# Designing a minibinder against an EthD family reductase

The target was an EthD family reductase from Paenibacillus zeisoli.

Target sequence: MNVKESGVMIVLSFAYPYGDTLDPEYYMTQHIPKVKAVLASFEGSRAELRKDITPGEGPFQLTISFYFRSAEVMEQFLADPRIPDLQQDIANFYGGAPRVFTEEQVEV

Starting binder sequence: QEDLKGANRFPALAPLFREIRREKKRSGSKARRYEPFLLEANKDYFIFLVIDDLGNEKIYRIER

A model of the two together, with the target as the first chain:
């Protein structure tokens, strides 16, 4: 079997549109440590935070993407009992709702 | 009624994405991006609209 099937990452993104206030200090100092604590239970998984540096050119001011080796690992992450607390914590730093979506990442 | 903005903005994403994966496998879909939108939440179930990158729209009912 070609190893390309095992090289496909599943990407889960939470993207925060412009139009609502986002508190970056709370996000980085309060929310992100909680995210990292959960993610530490999932070997081979990682997060990537992207901040828009050109306001008004893209739809999102901030995006966090999680990379999983499989859909099953992503589903286990989303089923973690700490996830509801992370979701409730969004109201402490963001005035709206993020957009949520998944993607397949393929190596080139 | 639940405050979807404050208490649980994307409830039941684990079972939802499990169902999306099952449907993808069953149908042979080549979609590579899925975006759910919560349409309804009550004490018994959630209703999600899921849009994929091929333009398909599907409704998922997830039991609580």
């Amino acid at each position: 079997m070609n190893v390309k099937e095992s090289g496909v990452m599943i990407v889960l993104s939470f993207a925060y549109p412009y139009g609502d206030t986002l508190d970056p200090e709370y996000y980085m100092t309060q929310h992100i440590p909680k995210v990292k604590a959960v993610l530490a239970s999932f070997e081979g998984s990682r997060a990537e935070l992207r901040k828009d540096i050109t306001p008004g050119e893209g739809p999102f001011q901030l995006t966090i993407s999680f990379y999983f080796r499989s859909a099953e690992v992503m589903e286990q992450f989303l089923a973690d009992p700490r996830i509801p607390d992370l979701q409730q914590d969004i109201a402490n730093f963001y005035g709206g709702a993020p957009r949520v979506f998944t993607e397949e990442q393929v190596e080139v | 009624q639940e405050d979807l903005k404050g208490a649980n903005r994307f409830p039941a994403l684990a079972p939802l994405f499990r169902e999306i994966r099952r449907e993808k496998k069953r149908s042979g879909s080549k979609a590579r991006r899925y975006e759910p939108f919560l349409l309804e939440a009550n004490k018994d179930y959630f209703i999600f609209l899921v849009i994929d990158d091929l333009g398909n729209e599907k409704i998922y009912r997830i039991e609580r």

All structures and changes in binding described here came from computation, and none was measured.

## The loop before the helix

The starting design served as the first incumbent, the best design so far. The first candidate changed glycine 6 to alanine, which appeared to leave the predicted affinity far lower. The binder's Gly6 had made no steady contact, and Ala6 only grazed the target's Gln87. Yet the binder shifted, and its Phe10 and Arg21 lost their packing against the target's Val100 and Glu72, respectively. Glycine permits backbone angles that other residues resist, so the loop may have needed that freedom. The mutation was discarded.

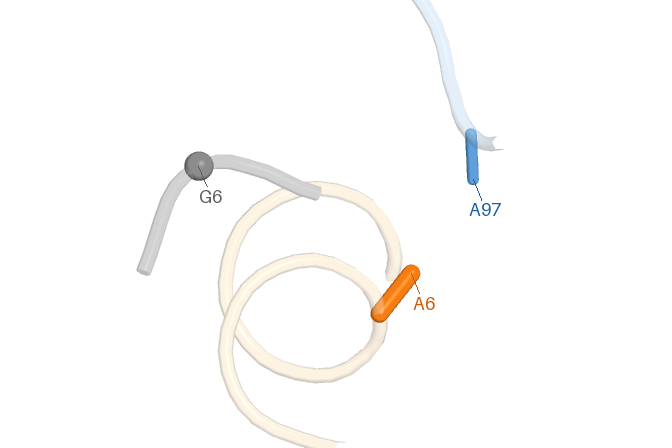
Glycine 6 to alanine near the target's Ala97, with the old binder laid onto the new pose, the old side chain in gray, the new in orange and target residues in blue. These views use one predicted model apiece and draw its polar contacts as dashes; some don't hold up in repeat predictions, and the text doesn't count them.

## The strand along the target's Arg99 to Glu103

Against the incumbent, arginine 33 to glycine was predicted to lose heavily on binding. The binder's Arg33 had rested on the target's Phe101 and Glu103 and formed a salt bridge with the latter, despite lying near the like charge of Arg99. With glycine, no reliable bound arrangement emerged. Removing the side chain presumably sacrificed both packing and charge pairing, and may also have loosened the strand.

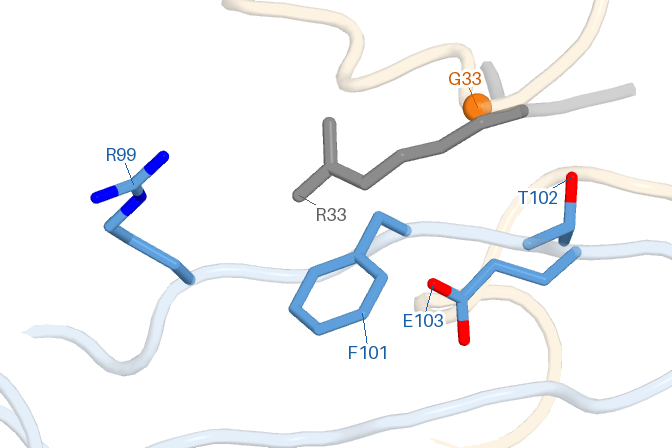
Arginine 33 to glycine, overlaid on the incumbent's pose beside the target's Arg99, Phe101, Thr102 and Glu103.

For glutamate 35 to aspartate, the computed consequence was much poorer binding. The binder's Glu35 had formed a salt bridge with the target's Arg99 while lying against Phe101. Aspartate, one methylene shorter, kept the bridge but lost the packing, and the binder's Arg21 also parted from the target's Glu72. A negative charge alone was evidently insufficient, so reach probably mattered too.

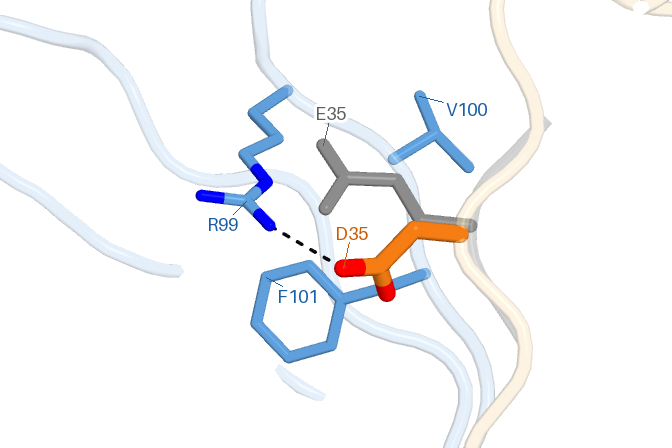
Glutamate 35 to aspartate beside the target's Arg99, Val100 and Phe101.

Once tyrosine 34 was changed to alanine, the binder was expected to hold the target far more loosely. Its Tyr34 had made a backbone-to-backbone hydrogen bond with the target's Thr102, whereas the alanine candidate could not be placed on the target with confidence. Alanine has the same backbone bonding groups, so that contact did not explain the loss.

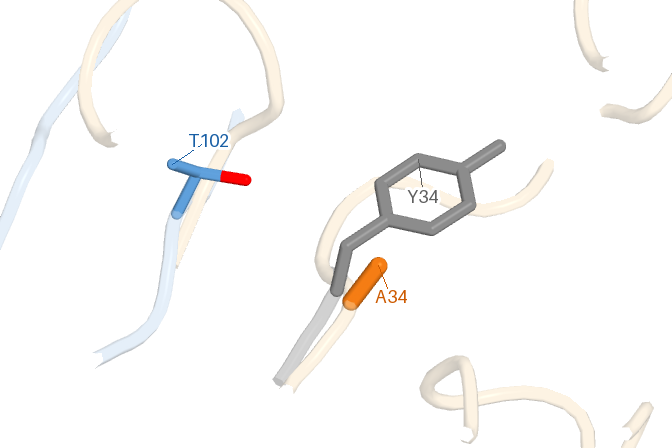
Tyrosine 34 to alanine, overlaid on the incumbent's pose beside the target's Thr102.

Changing tyrosine 34 to isoleucine seemed to leave the modelled affinity much lower. Isoleucine is hydrophobic and generally suits strands, yet no convincing complex formed to preserve the bond to the target's Thr102. The tyrosine side chain may have supported the binder's own fold in a way that neither alanine nor isoleucine could.

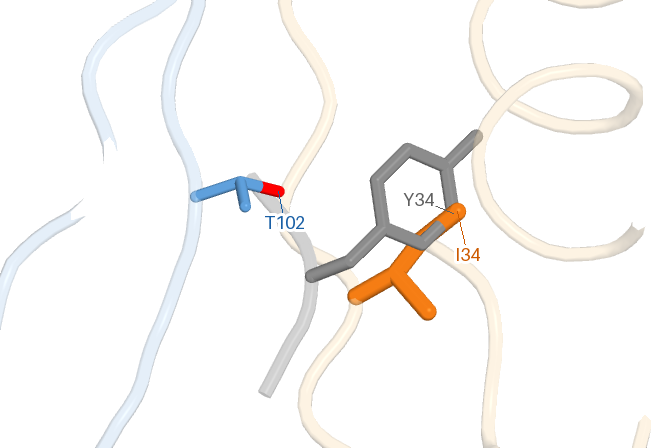
Tyrosine 34 to isoleucine, overlaid on the incumbent's pose beside the target's Thr102.

The next candidate combined lysine 5 to methionine, arginine 18 to alanine and arginine 33 to glutamine, and in the prediction it fell far behind the incumbent. The binder's Lys5 had hydrogen-bonded to the backbone of the target's Gly95, its Arg18 had leaned on Glu75, and its Arg33 had paired with Glu103. Three positive charges disappeared together, and the binding position became uncertain. No single mutation could be blamed.

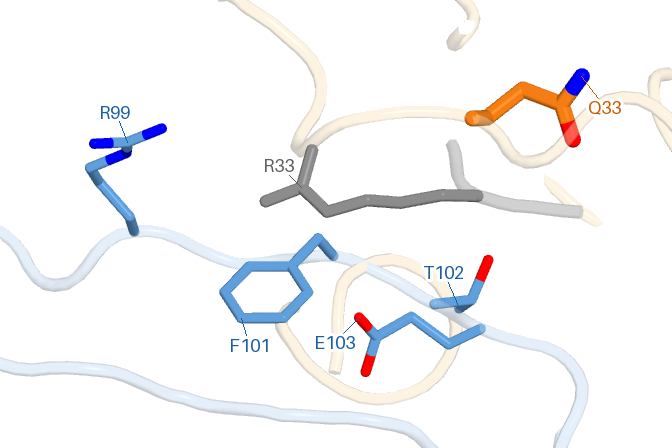
Arginine 33 to glutamine, overlaid on the incumbent's pose beside the target's Arg99, Phe101, Thr102 and Glu103.

With glutamate 35 to arginine, predicted binding worsened sharply. The mutation replaced the acidic partner of the target's Arg99 with another positive charge, and no dependable complex was found. Loss of the salt bridge, compounded by repulsion, was a plausible cause in this otherwise unchanged binder.

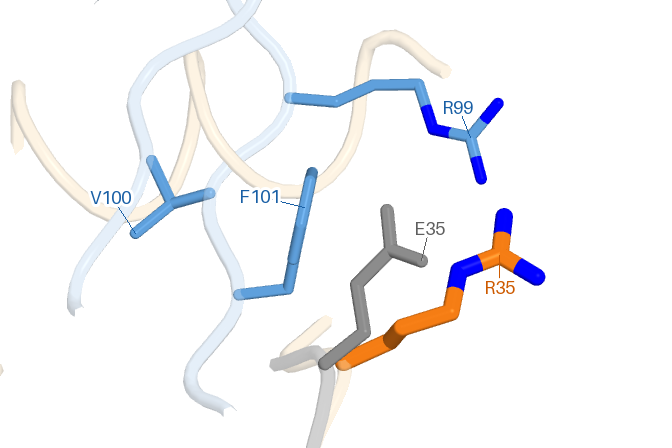
Glutamate 35 to arginine, overlaid on the incumbent's pose beside the target's Arg99, Val100 and Phe101.

## The strand with the loops and helix

Carrying alanine 7 to tryptophan, alanine 31 to phenylalanine and tyrosine 34 to arginine, the binder was computed to bind far more weakly. Of the two loop residues, Ala7 had lacked a steady contact and Ala31 had only brushed the target's Glu104. The candidate had no well-defined place on the target. The new rings may have been hard to accommodate, but replacing the binder's Tyr34 had already proved costly by itself.

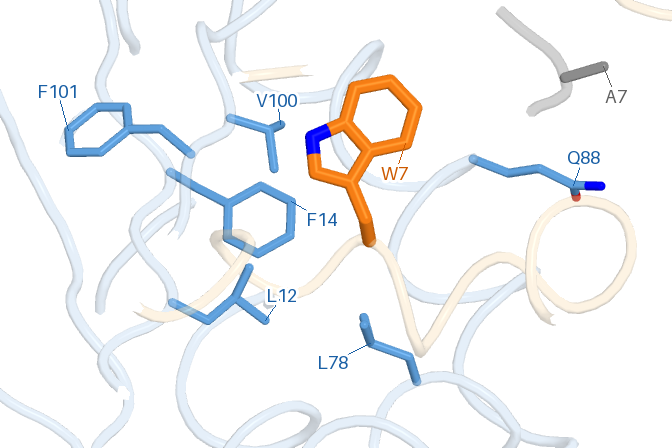
Alanine 7 to tryptophan, overlaid on the incumbent's pose with the target's Leu12, Phe14, Leu78, Gln88, Val100 and Phe101.

Together, leucine 13 to methionine, arginine 33 to glutamine and tyrosine 34 to phenylalanine appeared to lower the predicted affinity greatly. The binder's Leu13 had sat against the target's Leu78, while Arg33 and Tyr34 had engaged its strand. No trustworthy arrangement replaced these contacts. Because glutamine also removed the charge facing the target's Glu103, the result could not show whether the two conservative mutations were tolerable.

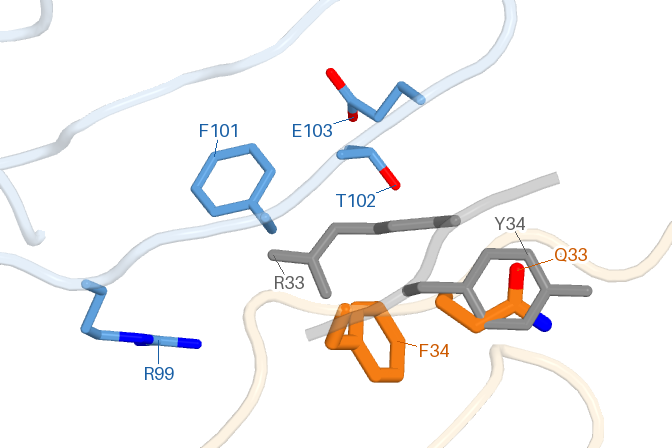
Arginine 33 to glutamine and tyrosine 34 to phenylalanine, overlaid on the incumbent's pose beside the target's Arg99, Phe101, Thr102 and Glu103.

Set against the incumbent, arginine 9 to phenylalanine, glutamate 35 to arginine and proline 36 to isoleucine jointly gave a predicted tie. The binder's Arg9 had only skimmed the target's Gln87, Ala97 and Pro98, whereas Phe9 packed on Val100 and hydrogen-bonded to Gln87 through its backbone. Its Pro36 had scarcely reached the target's Val100, but Ile36 both packed there and made a backbone-to-backbone hydrogen bond. Arg35 gave up the salt bridge and sat near the like charge of the target's Arg99.

The binder's helix also adjusted, gaining contacts with the target's Leu12, Phe14 and Ile83 while losing some with Glu72, Ala79 and Val100. Since Arg35 alone had been so damaging, the other two mutations probably compensated for it, in unknown shares. The incumbent was retained.

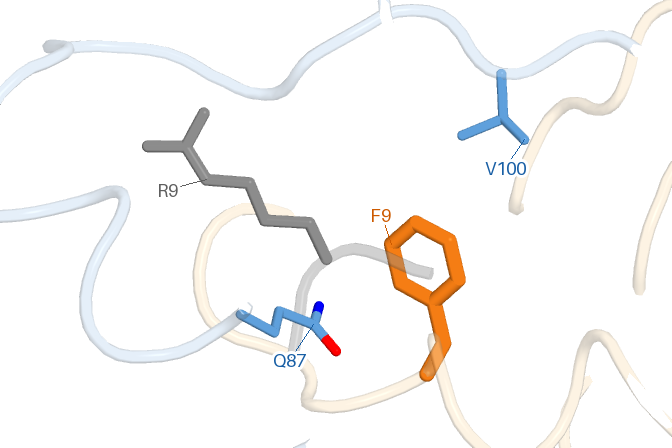
Arginine 9 to phenylalanine beside the target's Gln87 and Val100, with the old binder laid onto the new pose.

For alanine 14 to leucine, arginine 21 to lysine and arginine 33 to isoleucine, the modelled result was a steep decline in binding. The binder's small Ala14 had fitted against the target's Leu78 and Ala79, and its Arg21 had formed salt bridges with both Glu72 and Glu75. No credible complex remained. Crowding by leucine, the shorter reach of lysine and the lost bridge to the target's Glu103 were all possible causes.

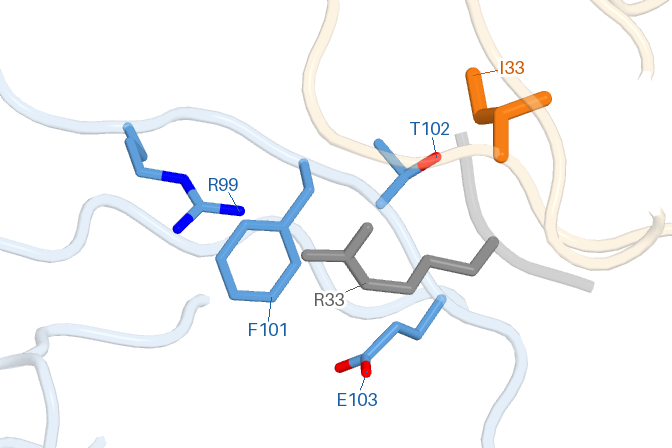
Arginine 33 to isoleucine, overlaid on the incumbent's pose beside the target's Arg99, Phe101, Thr102 and Glu103.

With leucine 13 to isoleucine, phenylalanine 17 to isoleucine and tyrosine 34 to lysine in place, the binder was predicted to grip the target much less tightly. Its Leu13 and Phe17 had shared the target's Leu78, with Phe17 also reaching Met74 and Thr102. The candidate's placement was unresolved. Isoleucine branches close to the backbone and may have suited the helix poorly, although the loss of the binder's Tyr34 could have been enough.

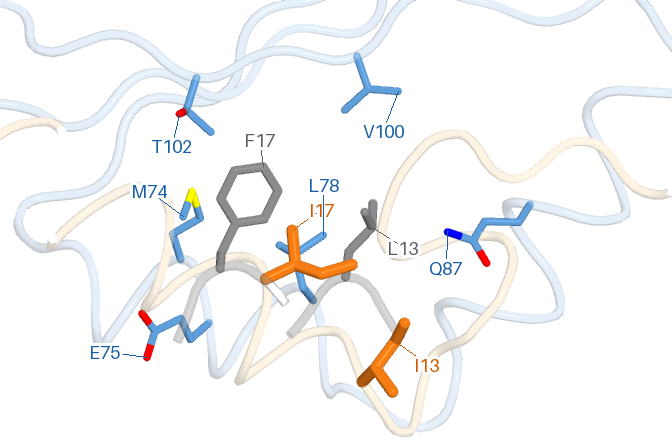
Phenylalanine 17 and leucine 13 to isoleucine, overlaid on the incumbent's pose with the target's Met74, Glu75, Leu78, Gln87, Val100 and Thr102.

## The strand near the target's Val100, and the helix's far end

Changing glutamate 35 to valine seemed to leave the computed affinity far lower. The binder's Val35 packed on the target's Arg99 and Phe101 but could form no salt bridge. Nearby, its Phe37 gained contact with the target's Arg99, and its Phe10 traded Val100 for Ile83. Aspartate had kept the charge without the packing, and valine the packing without the charge, which suggested that glutamate was valuable for supplying both.

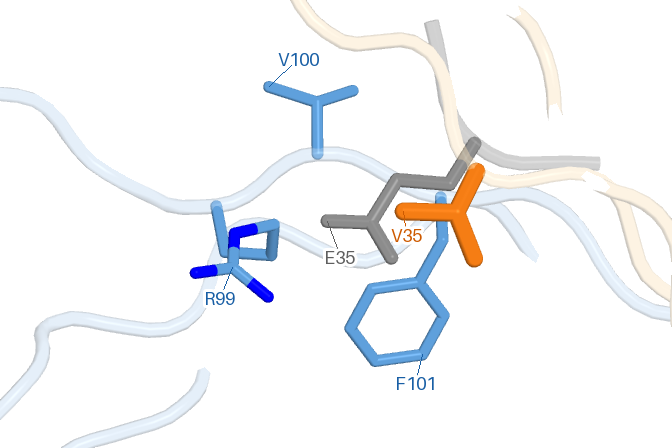
Glutamate 35 to valine beside the target's Arg99, Val100 and Phe101.

Compared with the incumbent, proline 36 to valine was predicted to win on binding. Where the binder's Pro36 had hardly met the target's Val100, Val36 packed against it and formed a backbone-to-backbone hydrogen bond, as Ile36 had done. Proline lacks the amide hydrogen needed to donate such a bond. Valine supplies it and favors strand geometry, so it probably extended the pairing between the two strands. This candidate became the incumbent, and Val36 was carried forward.

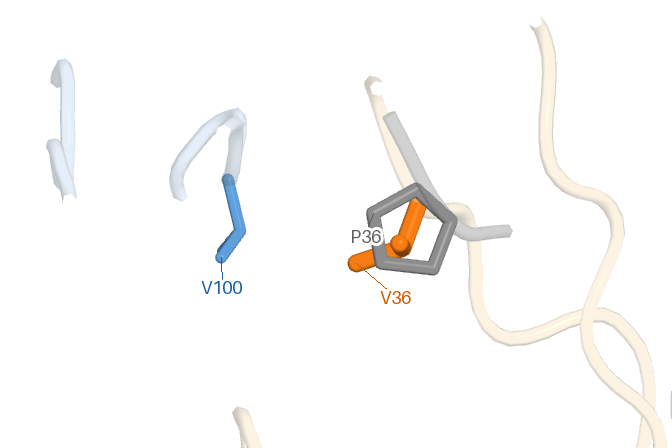
Proline 36 to valine beside the target's Val100.

For lysine 25 to glutamate, predicted binding held about steady. Neither side chain at this position in the binder's helix made a lasting contact with the target, which probably explained why reversing the charge mattered so little. The incumbent kept its lysine.

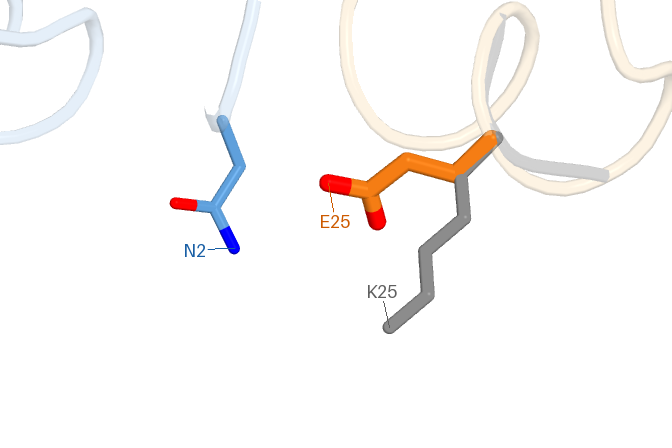
Lysine 25 to glutamate, shown with the target's Asn2.

Once glutamate 35 was changed to proline, the binder was expected to bind far more loosely. Its Glu35 had packed on the target's Arg99 and Phe101 and formed a salt bridge with Arg99, but the proline candidate found no secure position. Besides removing the charge, proline probably distorted the strand between the binder's Tyr34 and Val36, both of which bonded to the target's backbone.

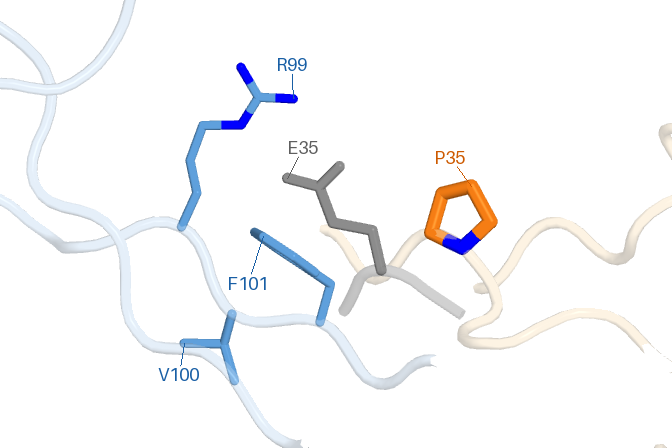
Glutamate 35 to proline, overlaid on the incumbent's pose beside the target's Arg99, Val100 and Phe101.

The combination of lysine 24 to leucine, arginine 33 to tyrosine and valine 36 to leucine appeared to reduce the modelled affinity severely. The binder's Lys24 and Arg33 had formed salt bridges with the target's Glu104 and Glu103, respectively, and its Val36 had paired with Val100. No bound arrangement could be assigned with confidence. Losing both charges opposite this acidic patch was a likely cause, and the effect of Leu36 could not be separated from it.

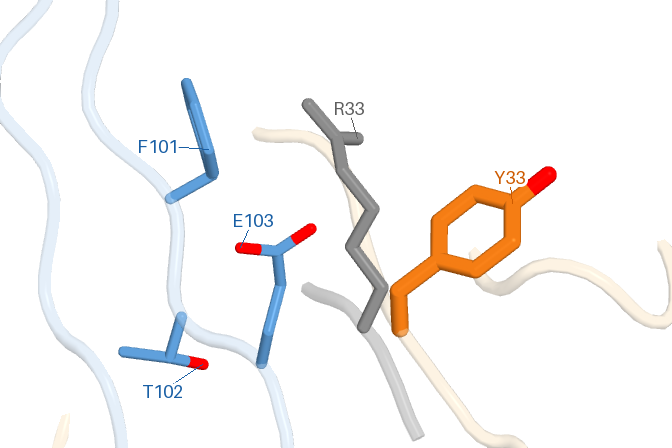
Arginine 33 to tyrosine, overlaid on the incumbent's pose beside the target's Phe101, Thr102 and Glu103.

## The start of the helix

Against the incumbent, asparagine 8 to leucine, arginine 9 to tryptophan and proline 11 to lysine together came out ahead in predicted binding. The binder's Asn8 had touched and hydrogen-bonded to the target's Gln87, whereas Leu8 gave up that bond and packed on both Gln87 and Gln88. In the incumbent, Arg9 had lain against the target's Ala97 and bonded to the backbone of Gly96. Trp9 instead packed on Val100 and bonded to Gln87 through its own backbone, much as Phe9 had. Lys11, like the proline before it, made only glancing contact.

Elsewhere, the binder's Ala7 gained a backbone hydrogen bond to the target's Gln87, while its Ala14 packed on Glu75 and its Arg18 formed a salt bridge there. Added nonpolar contact and a better seated helix may have produced the gain, but no mutation was tested alone. All three were kept.

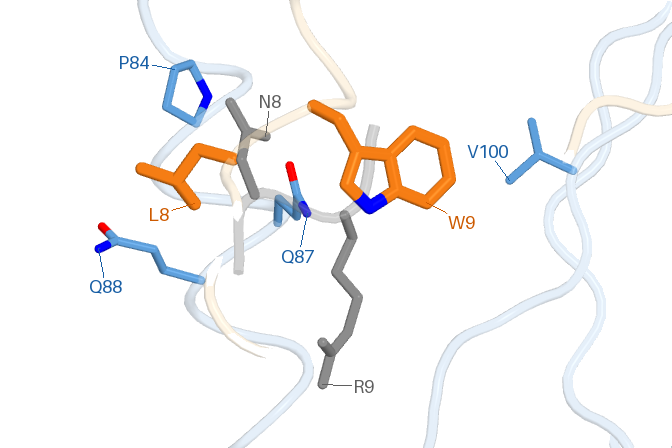
Arginine 9 to tryptophan and asparagine 8 to leucine beside the target's Pro84, Gln87, Gln88 and Val100, with the old binder laid onto the new pose.

## The interface as a whole

That candidate was the best design overall. It differed from the start by Leu8, Trp9, Lys11 and Val36, had a confidently modelled interface, and was predicted to bind far better than the starting design.

Final binder sequence: QEDLKGALWFKALAPLFREIRREKKRSGSKARRYEVFLLEANKDYFIFLVIDDLGNEKIYRIER

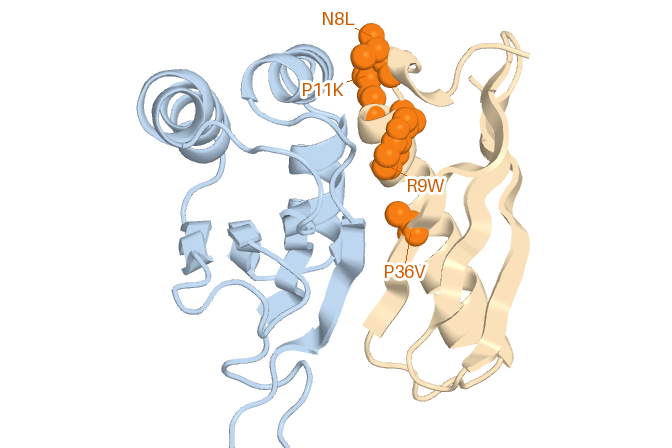
The final complex, with the target in pale blue, the binder in pale orange and the side chains that differ from the start as orange spheres.

The predictions favored a binder strand paired with the target's backbone, through binder residues 32, 34 and 36 opposite the target's Glu104, Thr102 and Val100. Binder position 36 did best with a small, branched hydrophobic residue able to donate a backbone hydrogen bond. Position 33 favored arginine, long enough to lie on the target's Phe101 and pair with Glu103. Position 35 favored glutamate, reaching both the target's Arg99 and Phe101. Tyrosine was preferred at position 34, although its contacts did not show why.

Along the binder's helix and the loop before it, the favored design placed leucine at 8 against the target's Gln87 and Gln88, and an aromatic ring at 9 against Val100. Its Phe10, Leu13, Ala14 and Phe17 covered the largely nonpolar surface around the target's Phe14, Met74, Leu78, Ile83 and Ile90. Its basic Arg18, Arg21 and Lys24 met the target's acidic Glu72, Glu75 and Glu104. These preferences were less certain, because none of those positions was mutated alone.

The predictions argued against proline at binder positions 35 and 36, against shortening, neutralizing or reversing the charged side chain at 35, and against giving up Gly6, Arg33 or Tyr34.